The target is chorismate mutase from Anoxynatronum.

Target sequence: MNLMSLRGAITVEEDQAEFIDMAMMELMNTLIQQNQLNEDQVVNLIVSATSDLVSRYPSVVVREQLGWNDTAILNVEEKVVIGQLPRCIRVLLTIQTPLTKSELVHVYLREAVKLRPDWQ

Starting nanobody, numbered sequentially like the target: QVQLQESGGGLVQAGSSLRLACAATGSIDNIAASGWYRQAPGKQRGMVAIILNDGNAFYADSVKGRFTISRDNAKNTVYLQMNSLKPEDTATYYCHASLLVYRGGTVFTMSYWGQGTQVTVSS

Predicted starting complex, target first:
């Protein structure tokens, strides 16, 4: 078992609770599926959102739909920077996993693909 | 490439029902999410309903309880059942799909859109 970090990001079409919930669930489902995660592997989850997303904590669906009631979760605000990607949720998971670093799958959905320009 | 083709739009009276279909063709193996969006004249395109690959569905508040999204994987088709239609539901309805793309330990999405189908609801 190794202590590893997983990263992910997604954009939200509008600042509305349902859109934030949908985007966060899409991101989390992809991370879980691609890395074969279950809650007992997760040490903590840090969730950031840009300041233009104020209608909902993205972490709500992690509790209410995924049922991750034992995971330490922190919601933070993304620093405002000129030219930043708007309406963006990012996650950082610290996990215990048998996977090696090269086997981990990081996830960048919708417009968050722009955060990885090396994938052009 | 993925192509999305909408069907089922039309002109109906308020209170009527319609069923939209979106058939997907091409390289469709890794769909993460499918959905319906709509755009009325002079308005921005907005989400109507999304279905994730785990089967969870999400709806805009204005359509909850009236619209149902579903997926038939054997036909590669996503449906939107629209009941109790109102004049404010008048819009062009667009099918959307997000496909996963894998590269070097990272997953991204690509978005694909249909051409749109018109729904007009008269009072």
């Amino acid at each position: 078992m190794n202590l590893m970090s997983l990263r992910g990001a997604i954009t939200v079409e509008e600042d509305q609770a349902e859109f934030i919930d949908m985007a966060m669930m899409e991101l989390m489902n992809t991370l879980i599926q691609q890395n074969q995660l279950n809650e007992d592997q997760v040490v903590n989850l840090i969730v950031s959102a840009t300041s233009d997303l104020v209608s909902r904590y993205p972490s709500v669906v992690v509790r209410e739909q995924l049922g991750w009631n034992d995971t330490a979760i922190l919601n933070v605000e993304e620093k405002v920077v000129i030219g930043q990607l708007p309406r963006c949720i990012r996650v950082l998971l610290t996990i215990q996993t048998p996977l090696t670093k090269s086997e981990l799958v990081h996830v960048y959905l919708r417009e968050a693909v722009k955060l990885r320009p090396d994938w052009q | 490439q993925v192509q999305l083709q909408e069907s089922g739009g039309g002109l109906v009276q308020a209170g009527s029902s319609l069923r939209l279909a979106c058939a997907a063709t091409g390289s469709i193996d890794n769909i993460a999410a499918s959905g319906w969006y709509r755009q009325a004249p002079g308005k921005q395109r907005g989400m109507v309903a999304i279905i994730l690959n785990d089967g969870n569905a999400f709806y805009a508040d204005s359509v909850k309880g009236r619209f149902t999204i579903s997926r038939d994987n054997a036909k590669n088709t996503v449906y939107l059942q629209m009941n109790s239609l109102k004049p404010e539901d008048t819009a062009t309805y667009y099918c959307h799909a997000s496909l996963l793309v894998y590269r070097g330990g990272t997953v991204f999405t690509m978005s694909y859109w249909g051409q749109g189908t018109q729904v007009t609801v008269s009072s």

Nothing here comes from a binding experiment, and every structure and effect is a prediction.

The first variant, Y59W, is predicted to be neutral, so the starting design remains the parent, the best design so far. In CDR2, Y59 hydrogen-bonds to target E18 through its backbone, whereas W59 only grazes that residue. The larger ring finds nothing new to grip, and losing the bond appears to cost little.

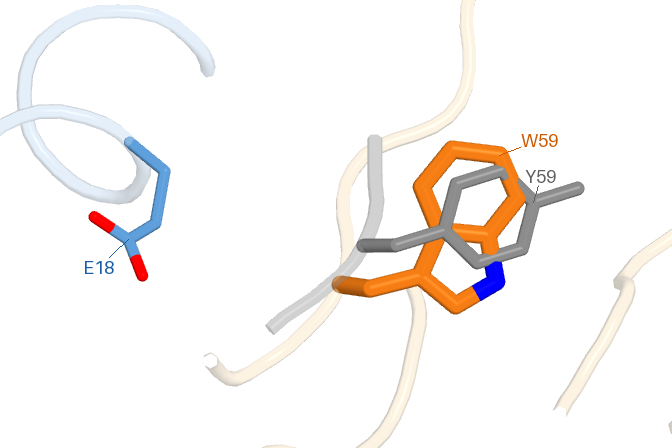
Y59W beside target E18, with the old side chain in gray, the new one in orange and the target in blue. Each close-up shows one of several predicted models, with close polar atoms joined by dashes; the description keeps to bonds found in a majority of the models.

I50L, also in CDR2, scores level with the parent and is not kept. Either isomer rests against target M22, suggesting that this methionine accepts both hydrophobic shapes. Framework M47 also reaches M22, while binder T109 loses its backbone pairing with target Y108.

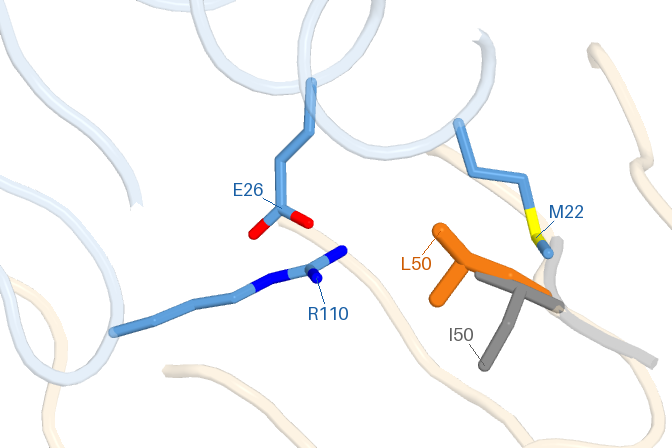
I50L with target M22, E26 and R110.

G105H/F108L/T109Y, all in CDR3, is predicted to be strongly deleterious, and no reliable complex emerges. In the parent, G105 and T109 pair backbone to backbone with target H106 and Y108, along the edge of a strand, and F108 lies against target Y108, V113, R116 and W119. The substitutions shrink that aromatic anchor and add bulk nearby, but their effects cannot be separated here.

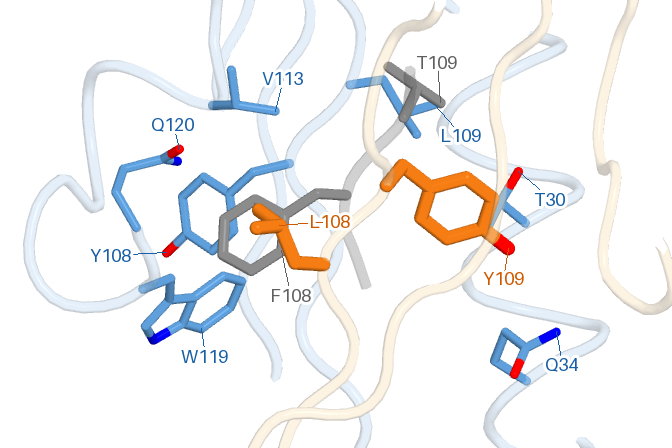
T109Y and F108L among target residues including Y108, L109, V113 and W119.

T106P outperforms the parent in silico and replaces it. The CDR3 threonine touches target Y108 and hydrogen-bonds to R116, whereas proline nestles against target H106, Y108, R116 and W119. Its ring plausibly suits these flat side chains and may stiffen the loop, enough to outweigh the loss of the R116 bond and of the backbone pairing at binder G105 and T109.

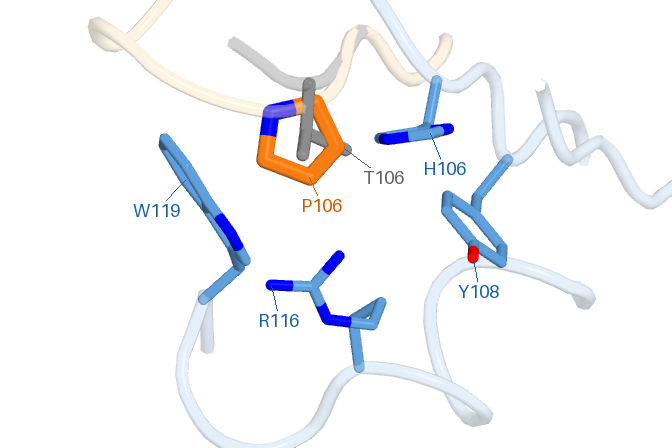
T106P with target H106, Y108, R116 and W119.

T109Y on its own scores far below the new parent. Binder T109 sits against target L109 and hydrogen-bonds to the backbone of R110, but with tyrosine there is no dependable binding mode. A long aromatic side chain probably cannot fit so near the target's main chain. This substitution could be enough to explain the earlier triple variant's result.

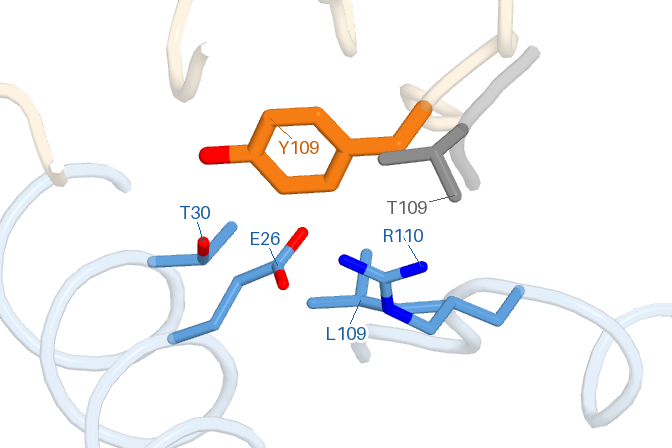
T109Y laid onto the parent's pose, with target E26, T30, L109 and R110.

P106N is predicted to destabilize the complex. Asparagine behaves much like the original threonine, touching target Y108 and hydrogen-bonding to R116, and binder G105 regains its backbone bond. However, the side chain no longer packs against target H106 or W119, and binder L52 and F58 slip off target M25. Broad ring packing seems more valuable here than a polar link to the arginine, so proline stays.

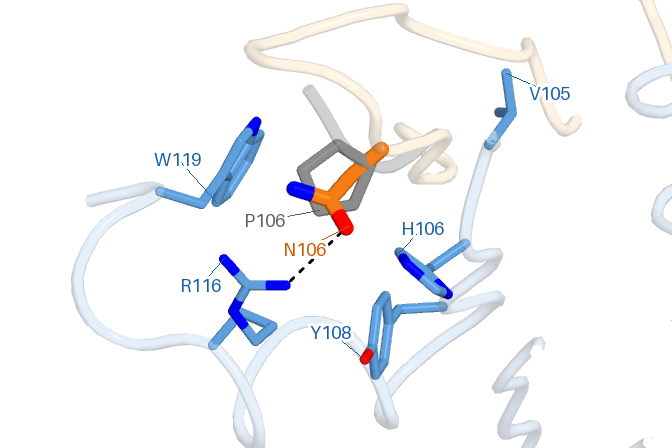
P106N with target V105, H106, Y108, R116 and W119.

In CDR1, A33S is predicted to be beneficial and joins T106P in the parent. Alanine scarcely reaches target E26, while serine hydrogen-bonds to both E26 and R110. A hydroxyl can donate to a carboxylate and accept from an arginine with little added bulk, which likely explains the gain. Elsewhere, binder A60 meets target F19, and P106 loses contact with R116.

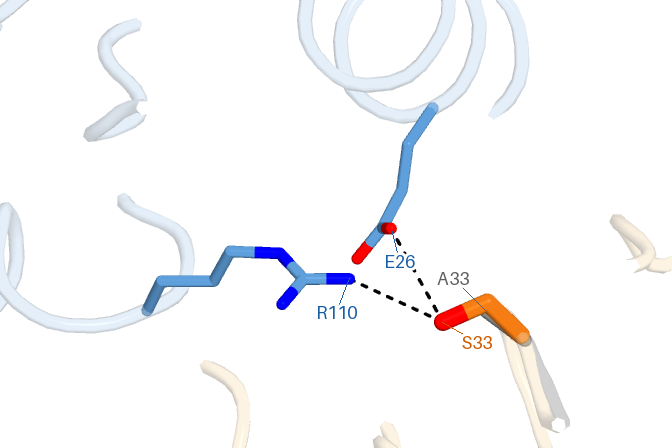
A33S with target E26 and R110.

Y102F/G105N/V107A underperforms by a wide margin in silico. Within CDR3, F102 still leans on target Q34 but lacks tyrosine's hydrogen bond, while N105 adds bonds to the backbone of target L104 and H106. A107 keeps its backbone pairing but gives up valine's packing against target Q34 and V105, and framework Y37 loses a hydrogen bond to target R110. The new bonds evidently do not compensate, though this variant alone cannot show which substitution is costly.

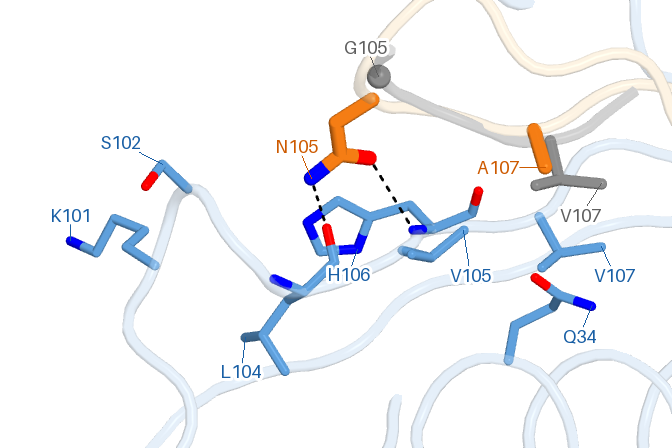
V107A and G105N near target Q34, L104, V105 and H106.

With Y59H/G105I/T109D, the design falls far below the parent and has no trustworthy predicted pose. Binder Y59 had a backbone bond to target E18, G105 only brushed the target, and T109 engaged target L109 and R110. A charged aspartate beside leucine could be unfavorable, as could a branched isoleucine in place of flexible glycine, but neither is tested alone.

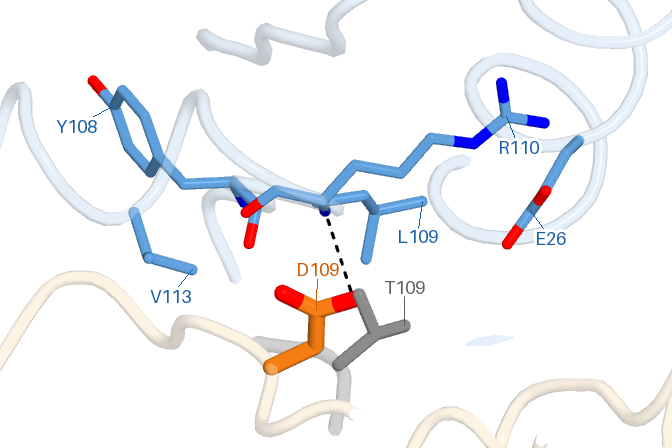
T109D with target E26, Y108, L109, R110 and V113.

I50L/Y59N/Y102F is predicted to be deleterious. On the binder, L50 now makes only glancing contact with target M22, N59 loses the bond to E18, and F102 loses the bond to Q34. Binder S33 and Y37 also give up their bonds to target E26 and R110, respectively, and binder D61 comes near the like-charged E18. Since I50L was neutral in an earlier parent, the cost may come from the other substitutions or from small losses adding up.

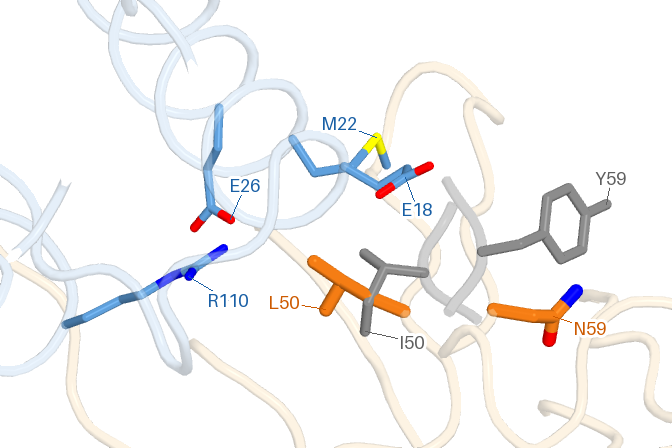
I50L and Y59N with target E18, M22, E26 and R110.

Taken alone, Y102F makes no appreciable difference in silico, and the parent keeps its tyrosine. The ring stays against target Q34 while the hydrogen bond disappears. The hydroxyl therefore looks dispensable, and its removal is unlikely to be the sole cause of either earlier drop involving Y102F.

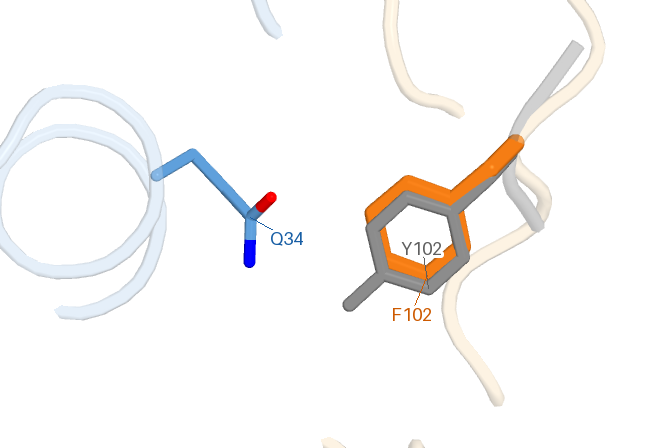
Y102F beside target Q34.

S33L/F58R/F108I is predicted to destabilize the complex severely, leaving no credible docked arrangement. Leucine removes the hydroxyl that bonds to target E26 and R110. Arginine replaces the CDR2 ring spread over target E18, D21, M22 and M25, and isoleucine replaces the CDR3 ring by target Y108 and W119. The nearby acids might seem to invite arginine, but the methionines probably prefer a nonpolar partner. With all these sites disturbed, blame cannot be assigned.

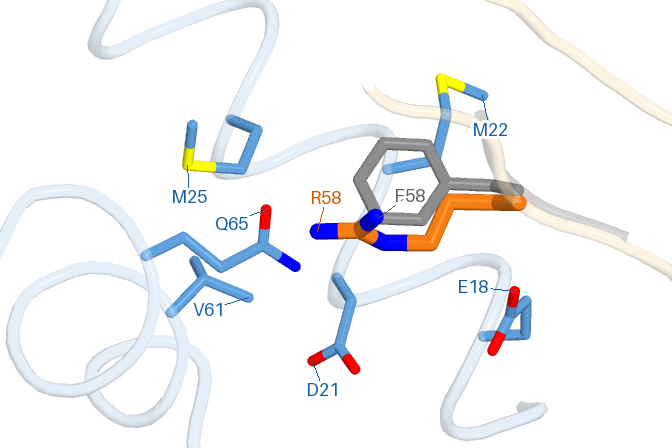
F58R laid onto the parent's pose, with target E18, D21, M22, M25, V61 and Q65.

The single substitution V107A scores well below the parent, a large drop. The binder's backbone still pairs with target H106 and Y108, but alanine is too short to reach target Q34 and V105. Strand pairing thus appears to need support from side-chain packing. This loss could account for much of the Y102F/G105N/V107A result.

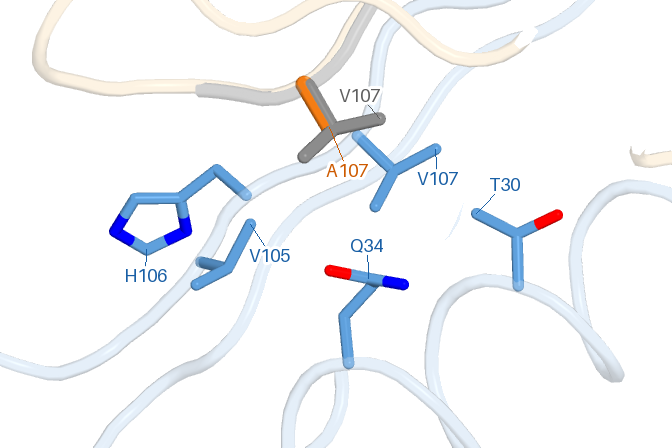
V107A with target T30, Q34, V105, H106 and V107.

For I28V/L100F/P106N, the predicted effect is strongly deleterious. Binder position 28 in CDR1 has no stable target contact either way, and F100 in CDR3 touches target T30 just as leucine does. N106 again trades packing on target H106 and W119 for a bond to R116. Binder S33 loses its bond to target E26, and Y37 lets go of target E13 and R110. P106N was already unfavorable alone and likely contributes, but the source of the larger drop is unresolved.

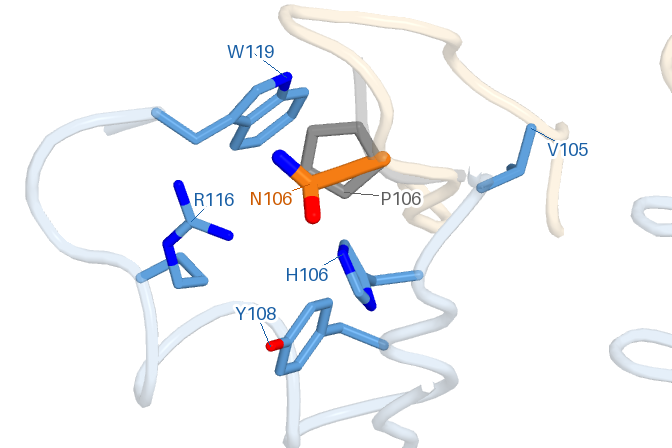
P106N with target V105, H106, Y108, R116 and W119.

L52F/F58W/V107I greatly underperforms the parent in silico, and the nanobody docks differently. In CDR2, residue 52 moves from target M22, M25 and E26 to N29, T30 and Q33, while residue 58 leaves E18, D21 and M22 and sits on M25 and N29. Binder I107 pairs with target L104 and H106 instead of H106 and Y108, shifting the strand register. Every side chain has grown, so the original arrangement may lack room for them together.

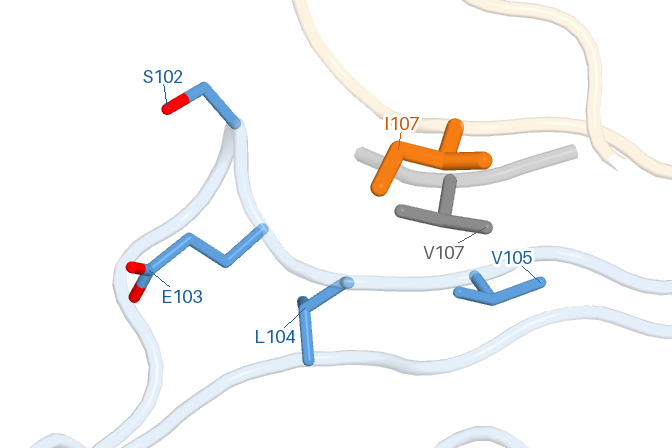
V107I with target S102, E103, L104 and V105, the old binder laid onto the new pose.

L52Q is predicted to be highly destabilizing, with no convincing pose. Binder L52 covers target M22, M25 and E26 on the face of a helix. Glutamine is similar in size but polar, and burying its amide against methionines would probably leave its hydrogen-bonding needs unmet.

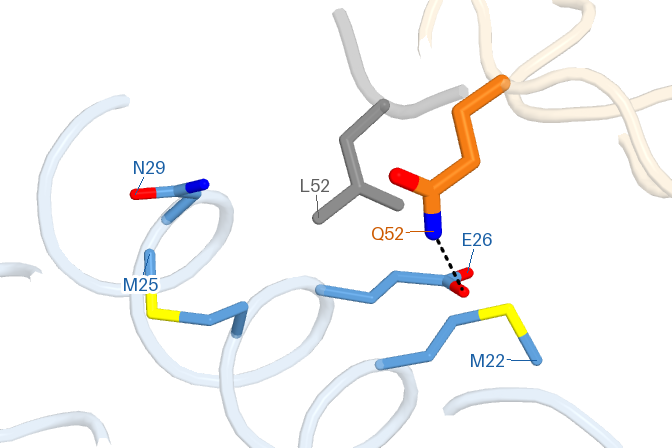
L52Q with target M22, M25, E26 and N29.

S98Y/G105N/T109S scores above the parent and is carried forward. In CDR3, S98 hardly reaches target E26, whereas Y98 lies against R110, a favorable partner for an aromatic ring. N105 hydrogen-bonds to the backbone of target L104 and H106, where glycine made only slight contact. S109 preserves threonine's packing on target L109 and bond to the R110 backbone. Binder P106 regains target R116, although Y37 loses its R110 bond and L52 and F58 shed some methionine contact. The added contacts at 98 and 105 are plausible contributors, but no substitution here is isolated.

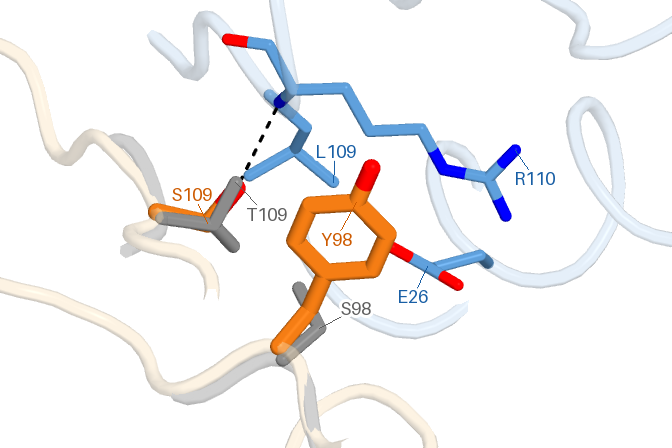
T109S and S98Y with target E26, L109 and R110.

That variant is the best overall. It carries A33S/S98Y/G105N/T106P/T109S, scores far above the starting nanobody and has a confidently predicted interface.

Final sequence: QVQLQESGGGLVQAGSSLRLACAATGSIDNIASSGWYRQAPGKQRGMVAIILNDGNAFYADSVKGRFTISRDNAKNTVYLQMNSLKPEDTATYYCHAYLLVYRGNPVFSMSYWGQGTQVTVSS

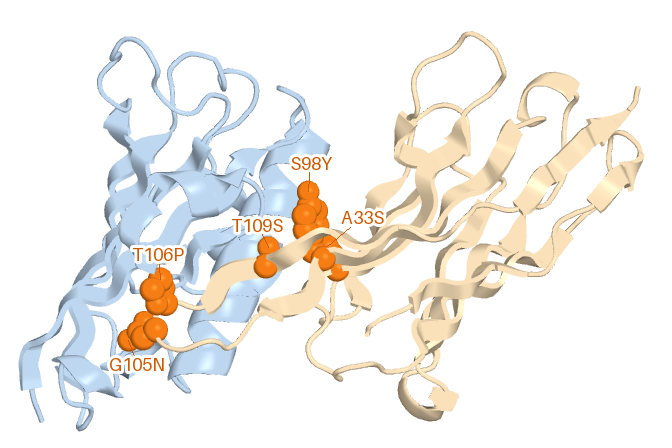
The final complex, with the target in pale blue, the binder in pale orange and side chains that differ from the start as orange spheres.

Against this target, the predictions favor a CDR3 that pairs with the backbone at target H106 and Y108 and reinforces that pairing with close packing. On the binder, this means valine at 107 against target V105, proline at 106 against H106, Y108, R116 and W119, and a small hydroxyl-bearing residue at 109 beside target L109. Binder F108 makes extensive contact and is worth keeping, though it was only replaced alongside other substitutions. Y98 and N105 are supported as part of a combination.

On the helical face, the predictions favor nonpolar binder residues over target M22 and M25, especially L52, with I50 and F58 alongside, and a small polar S33 for target E26. Binder Y37, D54 and K64 add polar links to target E13, N29 and E18, respectively. Binder positions 50, 59 and 102 tolerate conservative substitutions singly. The changes to avoid are glutamine at 52, asparagine at 106, alanine at 107, tyrosine at 109, and enlarging 52, 58 and 107 together.